Client: My target is a MarR family transcriptional regulator from Bacillaceae: MDMEKLFQRIHTMIMSSAKSPKNMSISSVKVADIFGVSPGEIEKGLQELVDAGRVSKITMTESPNYATYQLPGVTTNKVQ
My starting design is a 92-residue minibinder: MSEKLIEELGYLLAKAIVNKDKKSVKKIIKKIKKKAKNDDDLYDFVVNHIFYLELYADKKNEDVEEKRDFFKEILSEFDEKILRIYLKILEQ

Here is the predicted structure of the unmutated complex.
Amino acid sequence: MDMEKLFQRIHTMIMSSAKSPKNMSISSVKVADIFGVSPGEIEKGLQELVDAGRVSKITMTESPNYATYQLPGVTTNKVQ
Amino acid sequence: MSEKLIEELGYLLAKAIVNKDKKSVKKIIKKIKKKAKNDDDLYDFVVNHIFYLELYADKKNEDVEEKRDFFKEILSEFDEKILRIYLKILEQ
């Protein structure tokens, strides 16, 4: 699976969000179903994007296969 | 209306469009119109739909425009409000 292309789609989806700060929830199960892979493979790829600092994960969910993402640097201004 | 249901309907719409299942498309539109509390729910539905439709196109190495045109044609006959939201988001 092409994780760079998936990143581009996630970036576009987050930028389309009307929320402030911009964020979107992503179902690893539905993404995996589309690509014919395991949800764990999608979750690993998403975590690699997080580790590389390309997206930020909001860890407020009880369901790891439906997590919320933001672009990096957006949440740093909310510490205050 | 729960954020999870909105996301589910957006995903199911993309799947129906990929399958050229006009009957399912119309049913999904009716359901979101019935369940949506406000225009923000419709907006979120469209954002989710666009995301999943793009993923389907990526999987097949296909241009998404044919699928988008299919949906626009149905919306133009069936629901002007959702069509306006769709066009607005695609222009962003």

Where do they meet?

Consultant: Binder helices 1 and 3 face a site made of the target's helical stretches K5 to S16 and K30 to F35, the loop between them, and Y66 on a strand. Every structure and shift in binding here comes from computation, not experiment. Each trial edits the template, meaning the best design so far.

Client: Does E3Q with L55G damage the interface?

Consultant: Yes, predicted binding suffers badly. Binder L55, on helix 3, nestles among target L6, R9, V31, I34 and F35, and glycine gives up nearly all of that. On helix 1, Q3 loses the salt bridge to target K19 and hydrogen bond to S25. Emptying a hydrophobic patch is plausibly costly, but neither edit is isolated.

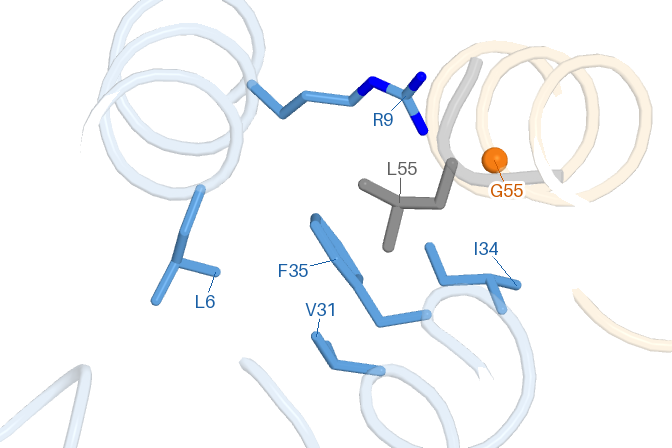
L55G beside target L6, R9, V31, I34 and F35, with the old side chain gray, the new one orange and target residues blue. The close-ups each come from a single predicted structure, whose polar contacts are dashed; the description keeps to bonds found in a majority of the models.

Client: What's the binding outcome of F51H?

Consultant: A large predicted reduction. Binder F51, on helix 3, lies against target R9, I10, M13 and V31. Histidine yields no reliable bound arrangement, perhaps because its smaller, polar ring suits this greasy surface poorly.

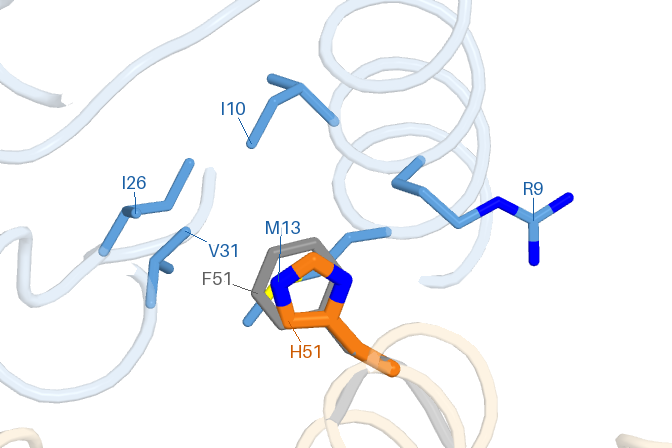
F51H with target R9, I10, M13, I26 and V31.

Client: Would E80M tighten or loosen the grip?

Consultant: Neither, likely. Binder position 80, on helix 5, makes no lasting target contact as glutamate or methionine. The starting design remains the template.

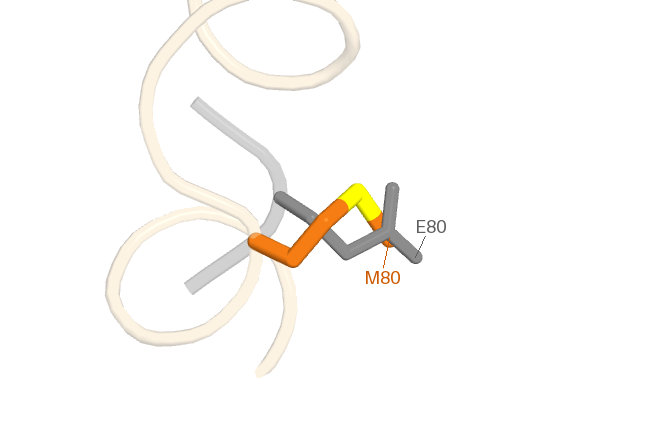
E80M, with no target residue close enough to draw.

Client: Does K4P with Y43Q leave binding unchanged?

Consultant: No, predicted binding goes up, and both edits enter the template. On binder helix 1, proline only grazes target Y66, as lysine does. On helix 3, Q43 keeps tyrosine's contact with target A18 and hydrogen bond to the S16 backbone.

Binder D40 and D44 now engage target A18, and D44 forms a salt bridge with K19, though binder Y11 loses its hydrogen bond to target D33. The slimmer glutamine may let the helix settle against the loop, but the credit belongs to the pair.

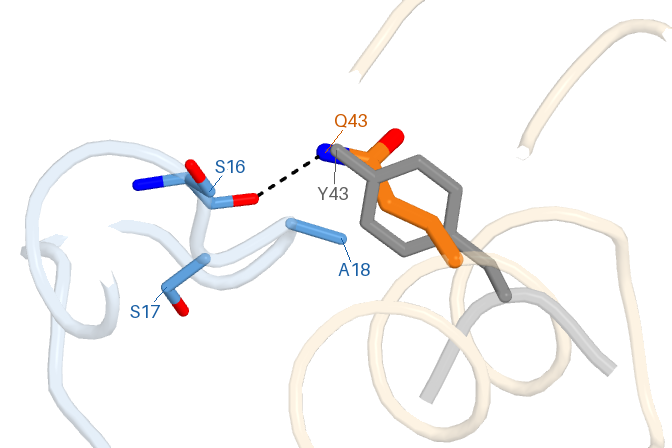
Y43Q beside target S16, S17 and A18.

Client: Would you expect S24E with S76K to help engage the target?

Consultant: No, predicted engagement seems unaffected. These positions, on binder helices 2 and 4, stay off the interface before and after, so neither edit is kept.

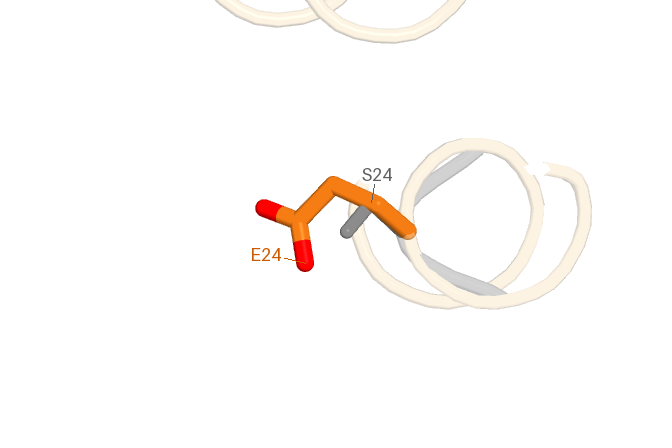
S24E, with no target residue near enough to show.

Client: I only have budget for variants that improve binding. Does F51Y qualify?

Consultant: It doesn't; predicted binding drops sharply. Tyrosine still reaches target R9, M13 and V31 but loses L6 and I10, and binder L55 also loses target L6. As with histidine, a polar group seems unwelcome in this hydrophobic pocket.

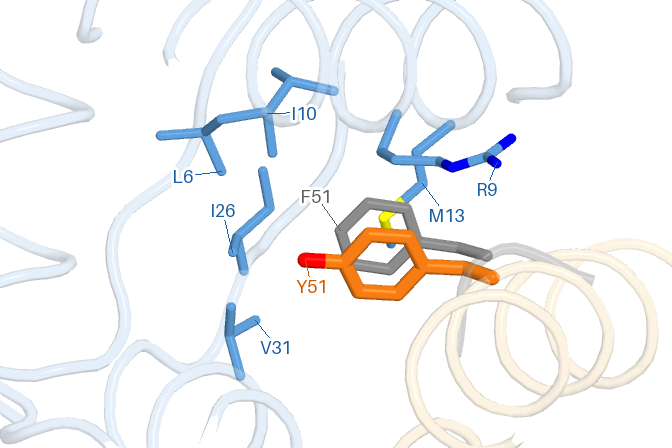
F51Y among target L6, R9, I10, M13, I26 and V31.

Client: Does E54Q harm the interface?

Consultant: No, binding likely holds. Binder E54, on helix 3, rests against target R9 and forms a salt bridge with it. Glutamine keeps the contact without the charge, so that bridge looks dispensable. The template retains E54.

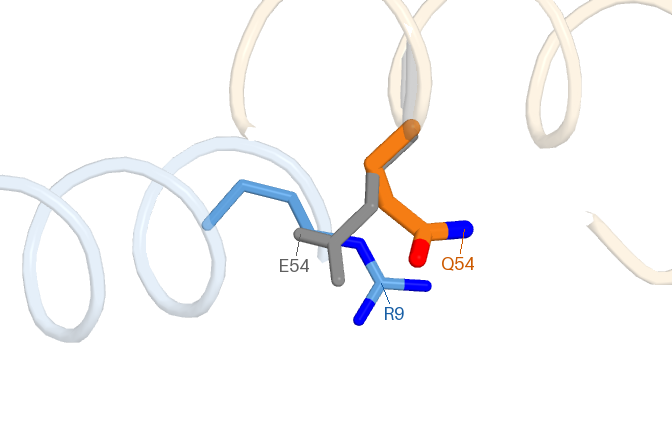
E54Q next to target R9.

Client: What does E62L do to binding?

Consultant: It brings a predicted reduction. This binder loop position has no persistent target contact with either residue. Elsewhere, binder E7 trades target K30 and Y66 for a salt bridge with K19, but the contacts don't reveal why a loop edit would cause that.

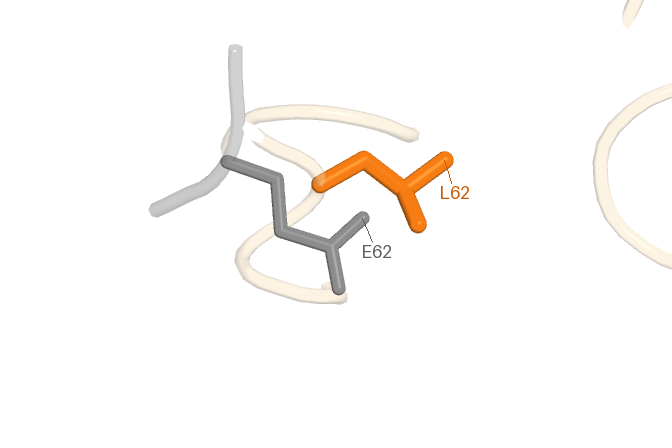
Binder edit E62L, with no target residue within drawing range.

Client: Would P4E strengthen or weaken the hold?

Consultant: Probably neither. Glutamate at binder position 4 leans more fully on target Y66 than proline does, with no predicted benefit. Proline stays, though it doesn't appear essential.

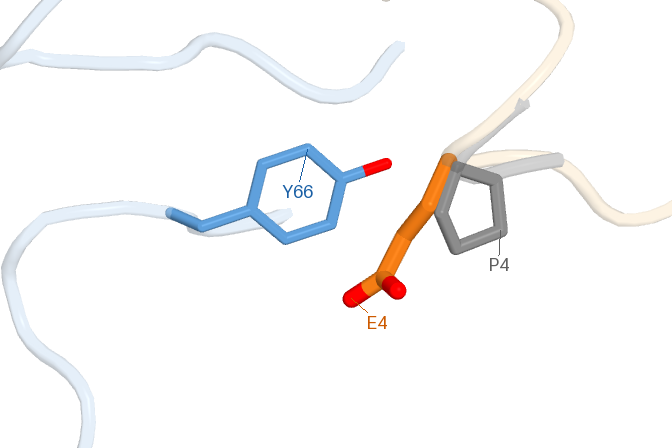
P4E beside target Y66.

Client: Is binding unchanged by D58Y with K59L?

Consultant: No, predicted binding falls steeply. Both sit on binder helix 3. Y58 still touches target K5 and F35 but loses aspartate's salt bridge to R9, while L59 keeps target F35 and adds I34. Binder L55 also slips off target L6 and R9. The missing charge is a plausible cause, though this trial can't separate the edits.

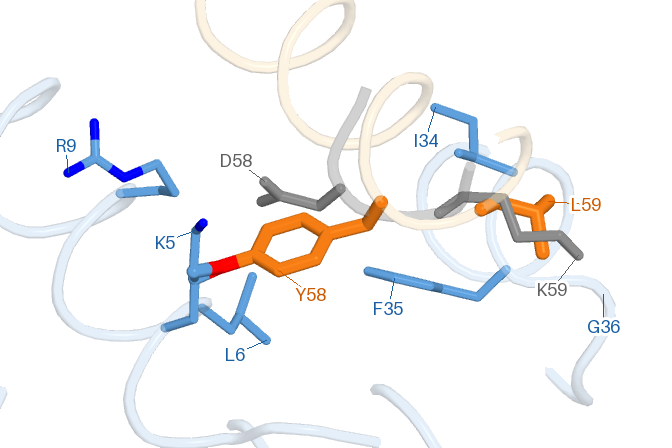
D58Y and K59L with target K5, L6, R9, I34, F35 and G36.

Client: Should M1S help the binder engage?

Consultant: Yes, it is predicted to help, and it joins the template. Neither methionine nor serine at the binder's N-terminus holds on to the target, so the contacts leave this gain unexplained.

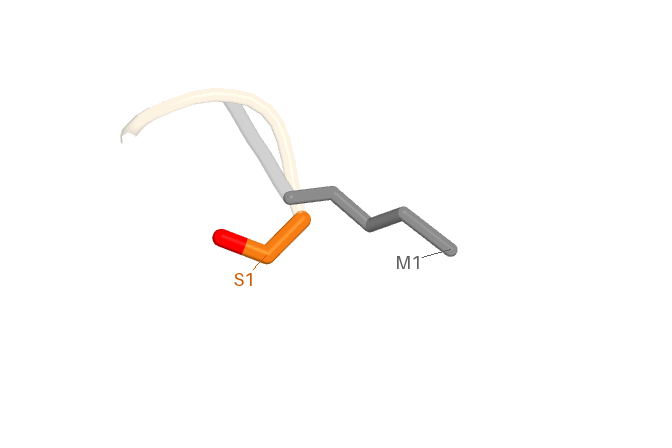
M1S, with no target residue close enough to appear.

Client: Does E3R earn a place in my budget for improvements?

Consultant: It doesn't; predicted binding is flat. Binder E3 has a salt bridge to target K19 and a hydrogen bond to S25. Arginine puts a like charge beside K19, but lies against it and hydrogen bonds to target N23 and S25, which may compensate. E3 stays.

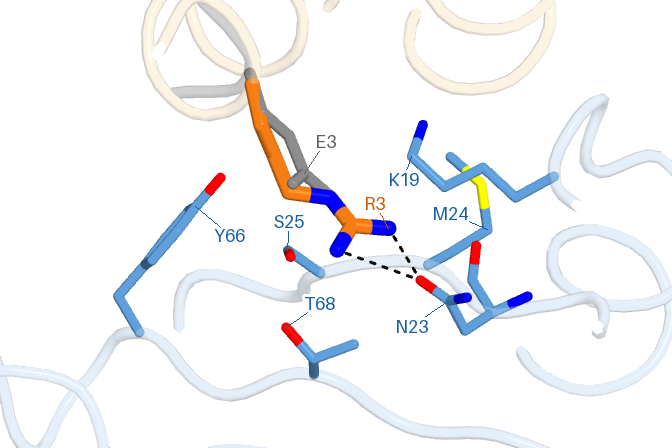
E3R near target K19, N23, M24, S25, Y66 and T68.

Client: Would Y52F damage the interface?

Consultant: No, it likely benefits binding, and it is carried forward. Either ring at this spot on binder helix 3 sits against target K30 and I34. Dropping the hydroxyl may suit their nonpolar carbons better. Binder helix 1 also adjusts, with E3 gaining contact with target S25 and Y66 while E7 loses Y66 and its salt bridge to K30.

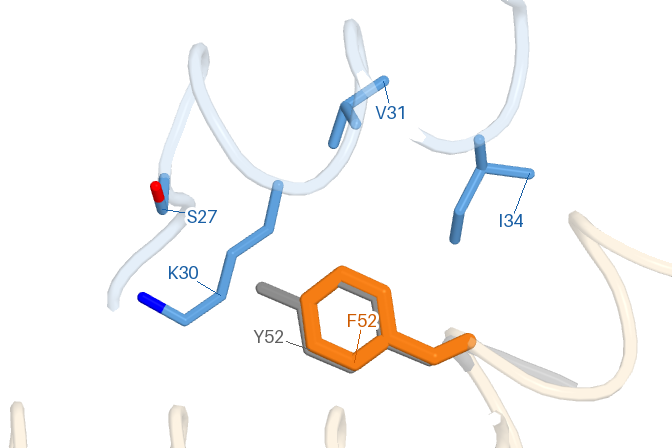
Y52F with target S27, K30, V31 and I34.

Client: What's the outcome for D44T?

Consultant: A reduction in predicted binding. From helix 3, binder D44 touches target A18 and M24, hydrogen bonds to the A18 backbone and pairs with K19. Threonine, neutral and branched, merely brushes M24. Binder E3 loses its own bridge to target K19 too, so the hold on this loop appears to slacken.

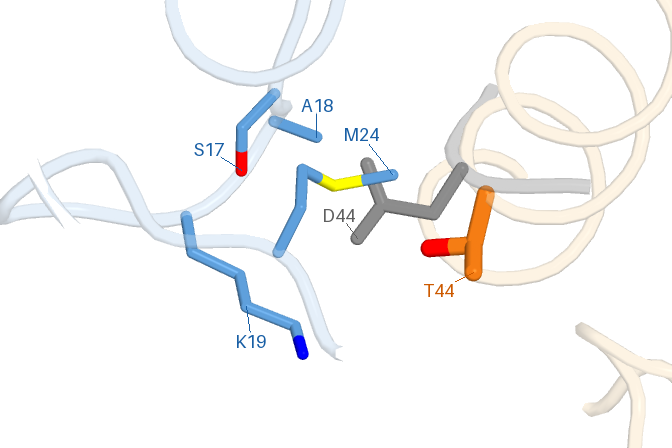
D44T beside target S17, A18, K19 and M24.

Client: Does E7R tighten or loosen the grip?

Consultant: The prediction is that it loosens it. Binder E7, on helix 1, fits along target S25, I26, S27 and K30, hydrogen bonding to S25 and the S27 backbone. Arginine touches only target S25 and Y66. It probably cannot replace glutamate as a hydrogen bond acceptor, and its charge may sit poorly near target K30.

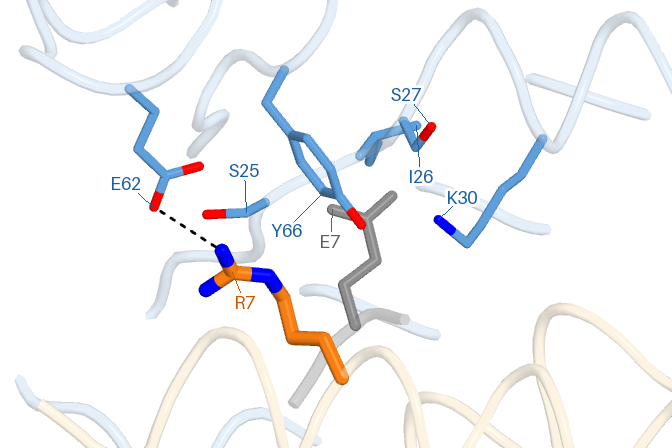
E7R with target S25, I26, S27, K30, E62 and Y66.

Client: Does E54Y leave binding where it is?

Consultant: No, predicted binding goes down. Tyrosine keeps contact with target R9 and loses the salt bridge, but so does the harmless glutamine. The bulky ring is therefore a likelier cause, perhaps by nudging the binder, since its E7 also loses target I26 and the hydrogen bond to S25.

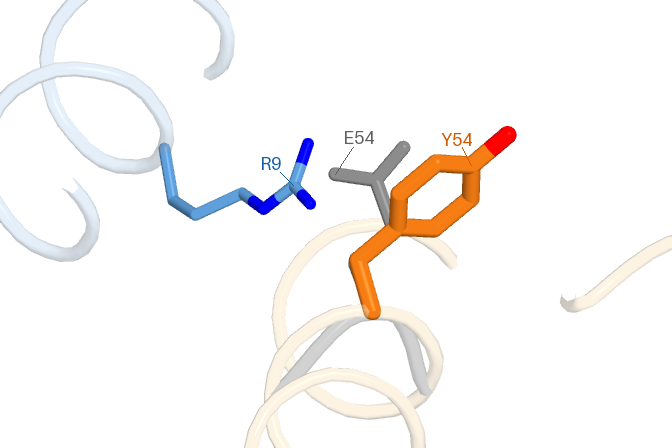
E54Y next to target R9.

Client: Would you expect E3F to help?

Consultant: No, it should hinder engagement, going by the prediction. Phenylalanine only skims target Y66, abandoning K19 and S25, and binder E7 loses target S25 as well. Since arginine is tolerated here, the missing hydrogen bonding probably matters more than the missing negative charge.

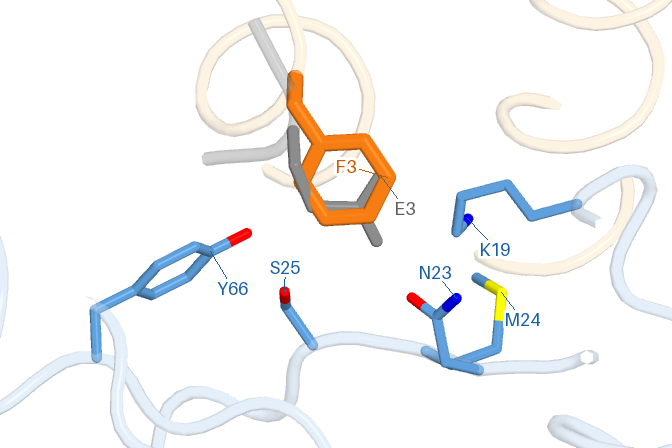
E3F near target K19, N23, M24, S25 and Y66.

Client: With my budget limited to improvements, does D58N qualify?

Consultant: It doesn't; predicted binding falls a long way. Binder D58 forms salt bridges with target K5 and R9, while asparagine, nearly the same shape but neutral, keeps no stable contact. That points to the charge, and fits the loss seen with D58Y and K59L together.

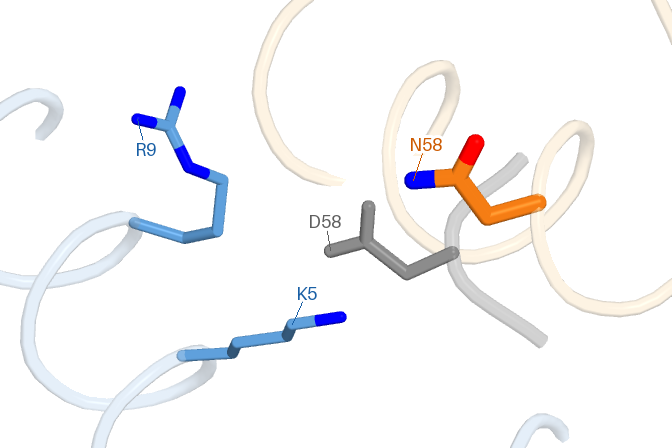
D58N with target K5 and R9.

Client: Does F51H damage the interface of the current template?

Consultant: Yes, binding likely suffers severely here too. Binder F51 is enclosed by target L6, R9, I10, M13 and V31, and histidine again gives no trustworthy placement. The edits adopted since the start apparently cannot offset a polar ring here.

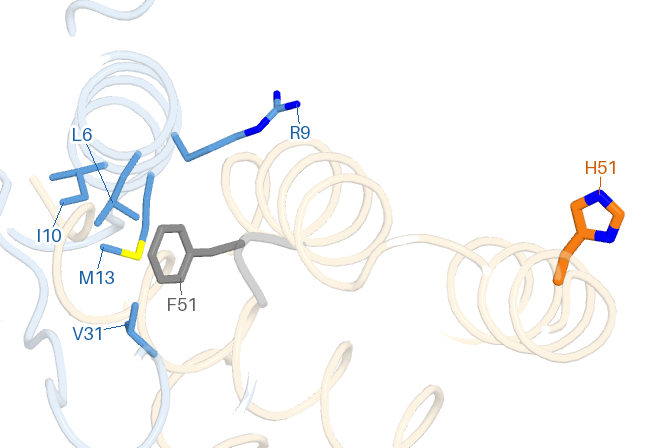
F51H laid onto the earlier design's pose, with target L6, R9, I10, M13 and V31.

Client: Which design comes out best?

Consultant: The one carrying M1S, K4P, Y43Q and Y52F. Its predicted binding is far better than the starting design's, and its interface is modelled with confidence.

Its sequence is: SSEPLIEELGYLLAKAIVNKDKKSVKKIIKKIKKKAKNDDDLQDFVVNHIFFLELYADKKNEDVEEKRDFFKEILSEFDEKILRIYLKILEQ

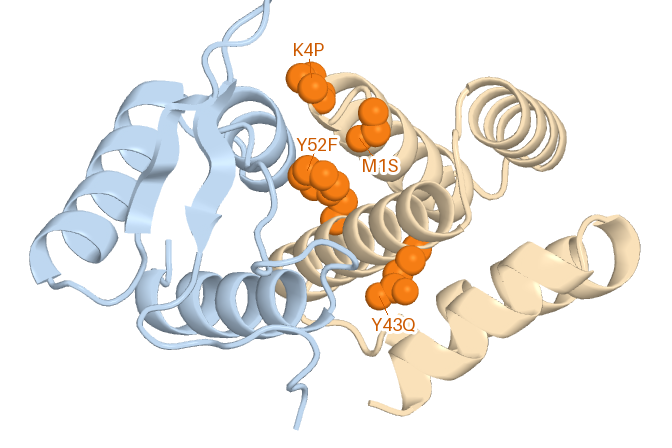
The final complex, with the target pale blue, the binder pale orange and side chains that differ from the start as orange spheres.

Client: So what does this target want from a binder?

Consultant: The predictions favor a nonpolar core on binder helix 3. That means phenylalanine at 51 against target L6, I10, M13 and V31, and phenylalanine over tyrosine at 52 against target K30 and I34. Leucine at 55 probably belongs too, though its removal is never tested alone.

Around that core, they favor acidic side chains: binder D58 for target K5 and R9, binder D44 for target K19 and the A18 backbone, and binder E7 for target S25 to K30. Binder position 3 seems to need a hydrogen-bonding side chain of either charge, and 54 accepts glutamate or glutamine. Binder Q43 and P4 are supported only as a pair, and the preference for binder S1 and E62 has no clear contact explanation.

On the binder, they argue against polar rings at 51, neutralizing 58, threonine at 44, arginine at 7, and bulky aromatics at 3 or 54.